The binder covers a patch of the Peptoniphilus ribonuclease P protein component where a helix lies beside the exposed face of a β-sheet. Aromatic and aliphatic side chains occupy the middle of this surface, and lysines line its rim. The binder is a 66-residue miniprotein that meets the patch with its second and third helices and the loop between them.

Target sequence: MDRDCFIRKNSEYQKVYKAKKISSCRYITLFTKKNNLNIARAGFTTTKKIGNACKRNFVRRRFKAIYRDLYPLIYKGYDYVFVAKKDAVDCDFKDLKKDFLNVLKRQRKVKN

Starting binder: GRREETREVKRLVRELGATHLSDEDIELLVRFVAAVNKDAPFEFDGDVSEAVAEVRALAFMRWQAQ

The predicted pose of the binder on its target:
């Protein structure tokens, strides 16, 4: 996965939060904003309510792994910000991945 | 009925200098804030105005920072 496929700056996250469409499931809220690139970029964040830095980093690493797995199926040309909800920290990996797909499907961002 | 969420939404609207929000826009924002506060799923599938989207973004970022 190219490093260019990840959103790193807070200012870019803030632009995506102004998206007109959002979706939310049990574990994940997704904001999506069109970009002018030939790639899909993703940012991963949490609330402080999830827990300490260790727990927040754990959830972000799981999101990144899931995104890497699903990347071929996700429409390019958008910036995606995935926000972990508090129950995501203790969620089974398979359930988290299902929710990840669900928030994308609600915005019609999964191919086929 | 949602007095606290309504006060928060009106405060955010004033802070951003947002104007010409309809009663329906305010009600939508109140429902959003309530759902976010309860960590509940929510369904806002329709397009919203830029003003509504900006108030919603600020509300979410404030909640996230708590």
């Amino acid at each position: 996965m190219d490093r260019d496929c990840f959103i790193r700056k807070n200012s870019e996250y803030q632009k995506v939060y102004k998206a007109k469409k959002i979706s939310s499931c049990r574990y994940i809220t997704l904001f999506t904003k069109k970009n002018n690139l030939n790639i899909a970029r993703a940012g991963f964040t949490t609330t402080k309510k999830i827990g300490n830095a260790c727990k927040r980093n754990f959830v972000r690493r799981r999101f990144k792994a899931i995104y890497r797995d699903l990347y071929p199926l996700i429409y390019k040309g958008y910036d995606y910000v995935f926000v972990a909800k508090k129950d995501a920290v203790d969620c089974d990996f398979k359930d988290l991945k299902k929710d990840f797909l669900n928030v994308l499907k609600r915005q019609r961002k999964v191919k086929n | 009925g949602r007095r606290e969420e309504t006060r928060e939404v009106k405060r955010l609207v004033r802070e951003l200098g947002a104007t010409h929000l309809s009663d329906e826009d305010i009600e939508l924002l109140v429902r959003f804030v309530a759902a976010v506060n309860k960590d509940a799923p929510f369904e806002f599938d329709g397009d919203v105005s830029e003003a509504v989207a900006e108030v919603r973004a600020l509300a979410f970022m404030r909640w996230q920072a708590q």

All structures and binding effects described here are computed, and none has been measured. Each design makes one replacement in the incumbent, the best binder up to that point.

## Design 1: A57D

A57, on the binder's third helix, rests against target Y17 and K18. Replacing it with aspartate is predicted to diminish binding sharply. The model finds no reliable placement for this variant, so there are no new contacts to read. Probably a carboxylate is too large and too costly to dehydrate in this snug spot, even with a lysine nearby.

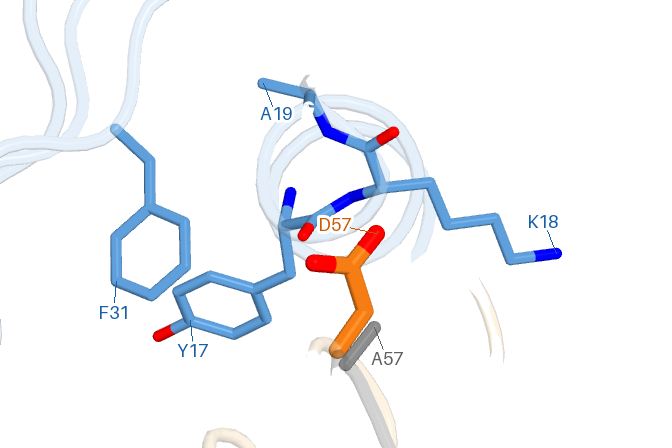
A57D laid onto the earlier pose near target Y17, K18, A19 and F31, with the old side chain gray, the new one orange and target residues blue. Throughout, dashed lines are the polar contacts of just the one model drawn; the text follows the consensus of the predictions, so the two can differ.

## Design 2: M61Q

One turn along the helix, binder M61 lies against target Q14 and Y17. With glutamine here, predicted binding is essentially unchanged, and the starting binder remains the incumbent. Q61 touches both neighbors and adds a hydrogen bond to target Q14, which may only repay the cost of taking the amide out of water.

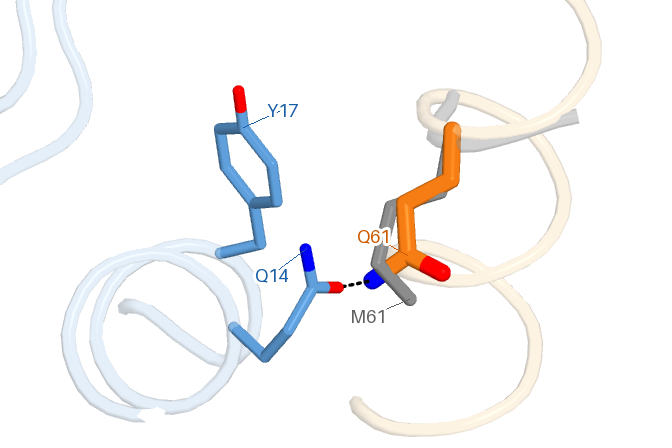
M61Q beside target Q14 and Y17.

## Design 3: D39W

In the binder's loop, D39 touches target K85, hydrogen-bonds to it through the main chain, and also bonds to the backbone of target K86. Tryptophan in its place brings a large predicted loss. No dependable pose emerges. A small acid seems well matched to this basic edge, and a bulky indole is unlikely to reproduce its polar contacts.

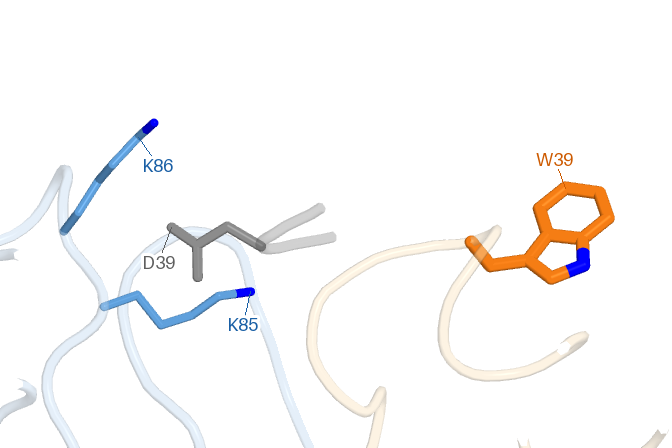
D39W superimposed on the earlier pose, with target K85 and K86.

## Design 4: K38S

K38, at the end of the binder's second helix, has no consistent contact with the target. Serine is predicted to boost binding, and K38S is carried forward. S38 makes no steady contact either, though binder P41 now meets target C25 and binder D39 stops leaning on target K85. Removing a positive charge near a basic surface may help, but the contacts do not settle the cause.

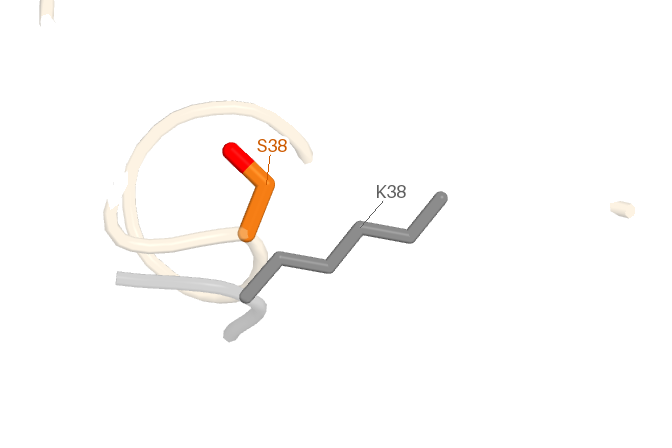
K38S, with no target residue close enough to be drawn.

## Design 5: R56D

From the third helix, binder R56 hydrogen-bonds to the backbone of target A19 and lies along target I22. The aspartate variant is far less likely to bind, by the model, and cannot be placed with confidence. Aspartate is short and has no side-chain donor for a backbone carbonyl, so it presumably forfeits both interactions.

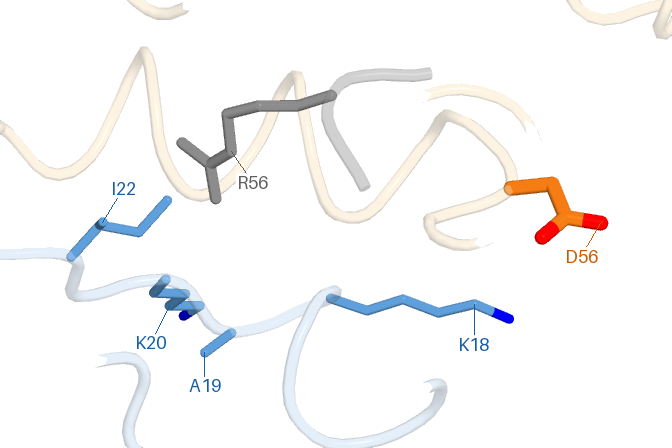
R56D laid onto the earlier pose, near target K18, A19, K20 and I22.

## Design 6: F32N

Binder F32 reaches from the second helix to target I22. Exchanging it for asparagine is computed to be strongly unfavorable. N32 only grazes the isoleucine, and contacts shift widely: binder E5 gains a salt bridge to target K49, while binder Q64 loses hydrogen bonds to the backbone of target T46 and K48. The ring probably both covers the isoleucine and helps set the binder's orientation.

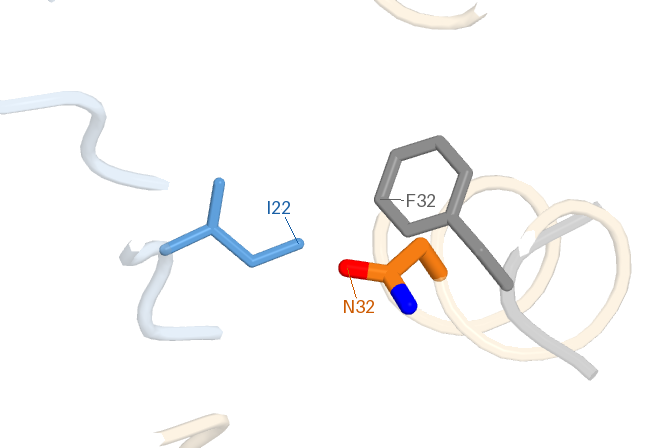
F32N next to target I22.

## Design 7: R56M

This design puts methionine in place of binder R56, the partner of target I22 and the A19 backbone. The predicted loss is large, and the model settles on no convincing complex. Methionine keeps much of arginine's nonpolar length but cannot donate a side-chain hydrogen bond, which suggests that packing alone is insufficient here.

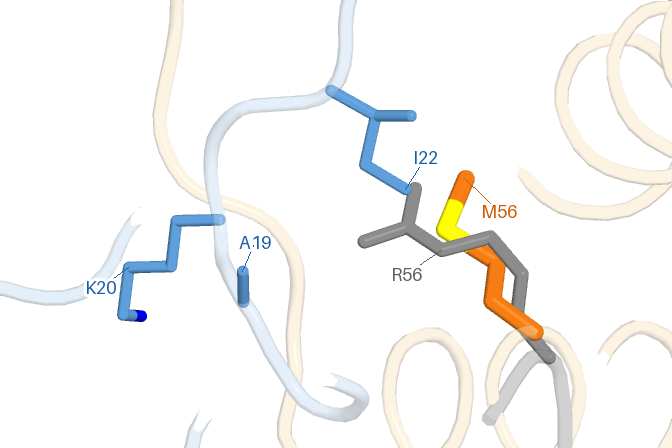
R56M with target A19, K20 and I22.

## Design 8: F44Y

In the incumbent, loop residue F44 makes a backbone-to-backbone hydrogen bond with target I22. Adding a hydroxyl to its ring is predicted to diminish binding. Y44 keeps that bond; elsewhere, binder E43 meets target R106 and binder Q64 loses its main-chain bond to target K48. The hydroxyl may disturb how the loop sits, but the contacts offer no clear explanation.

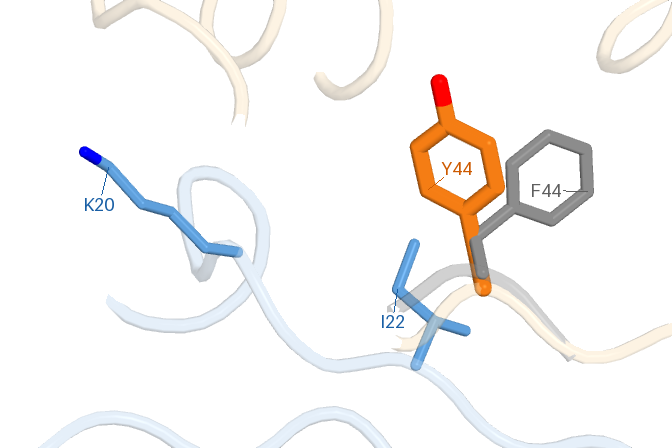
F44Y alongside target K20 and I22.

## Design 9: Q64M

Near the binder's C-terminus, Q64 hydrogen-bonds to target Y17 and T45 and to the backbone of T46 and K48, while touching T47. Methionine gives a predicted gain, and Q64M joins K38S in the incumbent.

M64 gives up those bonds and nestles against target Y17 and T47. Binder W63 shifts from target T47 to a main-chain bond with K49, and binder D39 and F44 gain packing against target K85 and I22, respectively. The likely lesson is that hydrogen bonds must compete with water, so a well-fitting nonpolar side chain can be worth more.

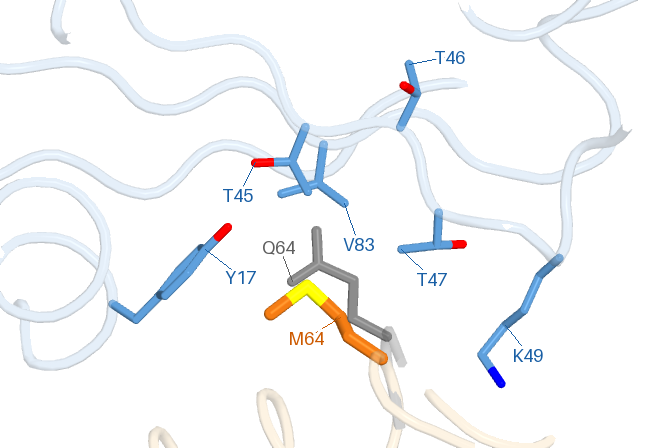
Q64M among target Y17, T45, T46, T47, K49 and V83.

## Design 10: F42A

Binder F42, in the loop, covers target I22 and S24 and pairs its backbone with that of S24. Trimming it to alanine makes the design less likely to bind, by the model. A42 merely brushes target S24 and R106, and the backbone bond is gone. The ring apparently helps hold the loop against the target strand.

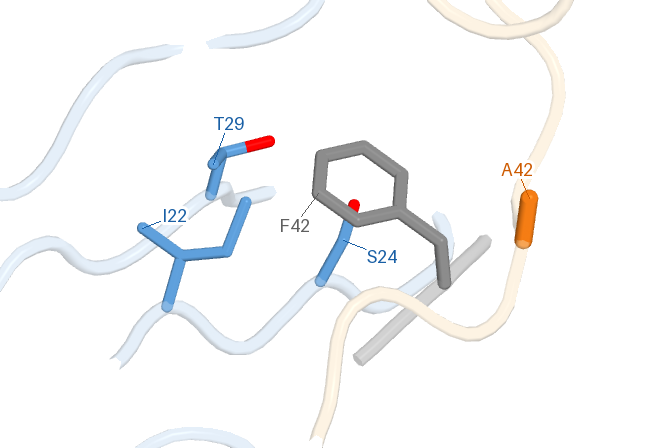
F42A near target I22, S24 and T29.

## Design 11: F60A

F60, on the binder's third helix, sits among target Y17, F31 and V83. Alanine here is computed to be highly unfavorable. A60 still touches the two aromatics but no longer reaches the valine. Binder F32 picks up a contact with target F31, while binder D39 and P41 lose packing. A methyl group most likely leaves this hydrophobic center underfilled.

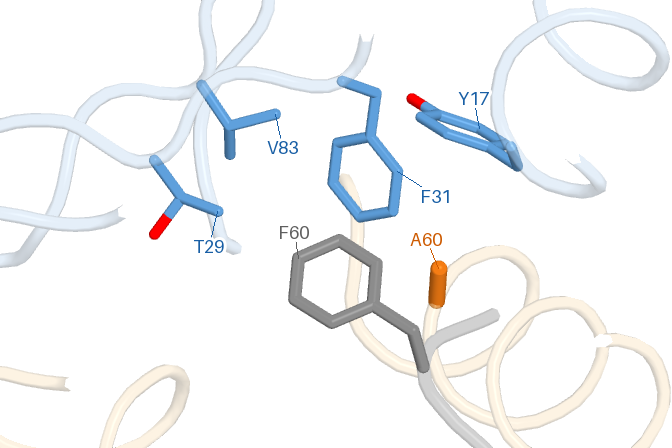
F60A facing target Y17, T29, F31 and V83.

## Design 12: D47E

Binder D47 lies in the loop without a lasting target contact. Lengthening it to glutamate is computed to be favorable, so the incumbent now carries K38S/D47E/Q64M. E47 lies against target K20, and binder V48 gains a main-chain hydrogen bond to that lysine's backbone as binder R56 loses one. The extra methylene plausibly gives the loop the reach to settle there. Opposite charges may contribute, although no salt bridge appears.

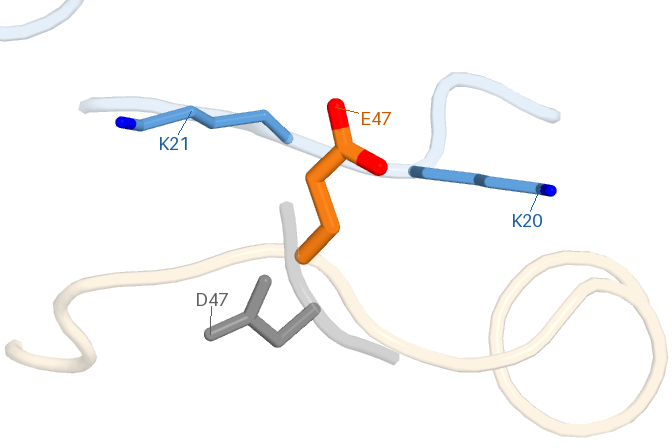
D47E beside target K20 and K21.

## Design 13: A53Y

A53, on the binder's third helix, also touches target K20. Tyrosine at this position produces a predicted loss. Y53 keeps the contact, but binder E47 and V48 lose their hold on the lysine, and gains elsewhere, including binder D45 against target K21, do not compensate. The large ring seems to compete with the loop for the same space.

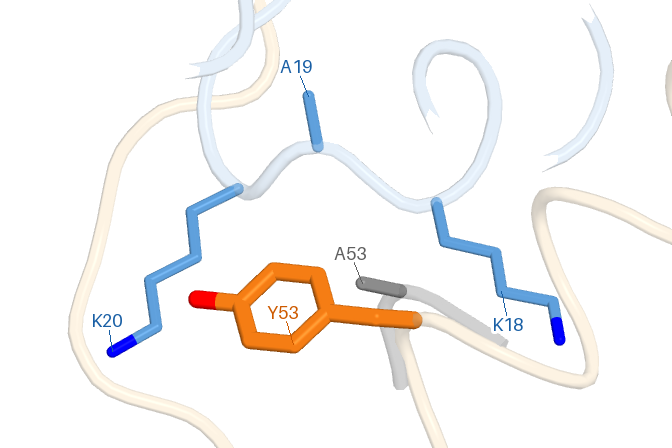
A53Y with target K18, A19 and K20.

## Design 14: R56K

Lysine keeps the charge of binder R56, which still contacts target I22 and the backbone of A19. The replacement is predicted to diminish binding greatly. K56 retains both contacts and adds a bond to the backbone of target Y17, but binder A40 loses its bond to target K85 and binder W63 leaves target K49. The local contacts do not explain so large an effect; perhaps arginine's longer reach and flat guanidinium position the helix more precisely.

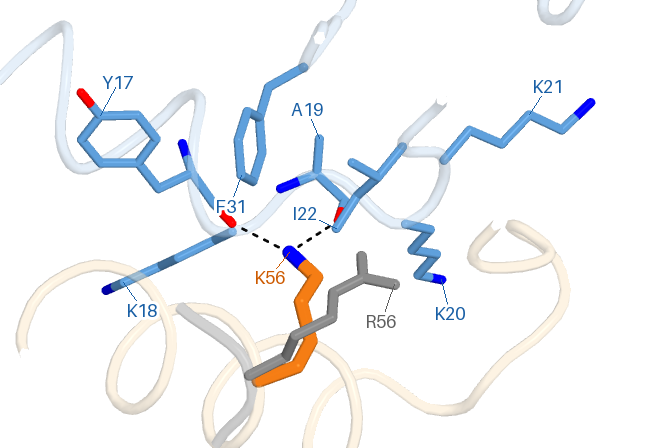
R56K near target Y17, A19, K20, I22 and F31.

## Design 15: W63F

Binder W63 lies against target K49 and hydrogen-bonds to it through the main chain. With phenylalanine, the model rates the design much less likely to bind. F63 still touches the lysine but loses the bond, while binder E43 gains contact with target R106. The broader indole may be needed to seat this end of the helix, though the visible changes are modest for such a drop.

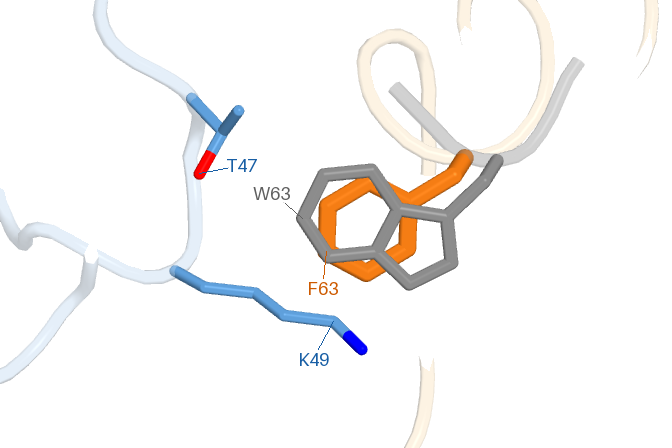
W63F next to target T47 and K49.

## Design 16: R56A

Alanine removes nearly all of the side chain that binder R56 extends to target A19 and I22. The result is a steep predicted loss, with no trustworthy pose. A methyl group can presumably supply neither the hydrogen bond nor the packing.

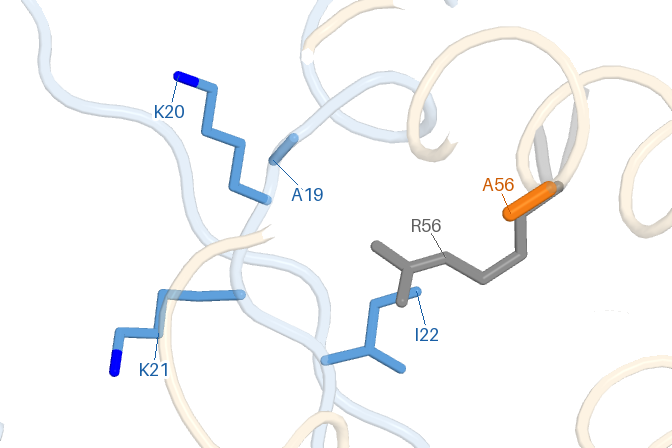
R56A with target A19, K20, K21 and I22.

## The final binder

The best design overall is design 12, K38S/D47E/Q64M. By the model, it is far more likely to bind than the starting binder, and its interface is predicted with confidence.

Final sequence: GRREETREVKRLVRELGATHLSDEDIELLVRFVAAVNSDAPFEFDGEVSEAVAEVRALAFMRWMAQ

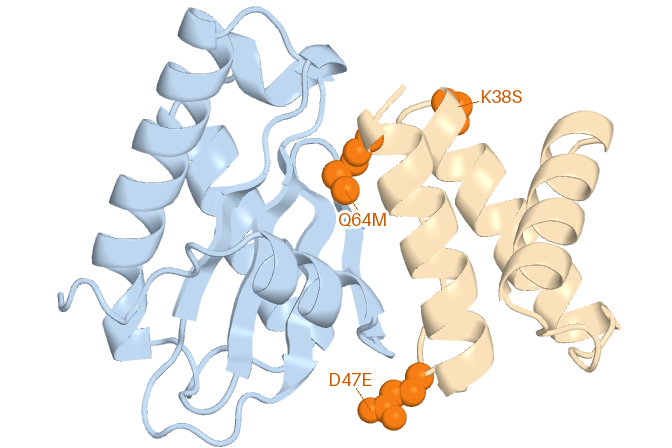
The whole final complex, with the target pale blue, the binder pale orange and the side chains that differ from the start as orange spheres.

## What this target wants from a binder

The predictions favor hydrophobic cover over the middle of the patch: binder F60 on target Y17, F31 and V83, and binder F32 and F42 on target I22. Beside target Y17, methionine is preferred to glutamine at binder position 64, while either serves at 61. Two further binder positions appear exacting. Arginine at 56, bonded to the target backbone, far outperforms aspartate, methionine, alanine and even lysine, and tryptophan at 63 far outperforms phenylalanine against target K49.

Along the basic rim, the model favors an acidic binder loop, with D39 at target K85 and K86, E47 against target K20, and E43, itself untested, in a salt bridge with target R106. Serine is preferred to lysine at binder position 38, despite making no steady contact.

The predictions argue against shrinking the binder's interface aromatics, putting large rings at 39 or 53, or adding a hydroxyl to F44. They also argue against adding acid simply because the target is basic: negative charge appears to suit the loop at the rim, whereas the closely packed face of the third helix does better with arginine at 56 and alanine at 57.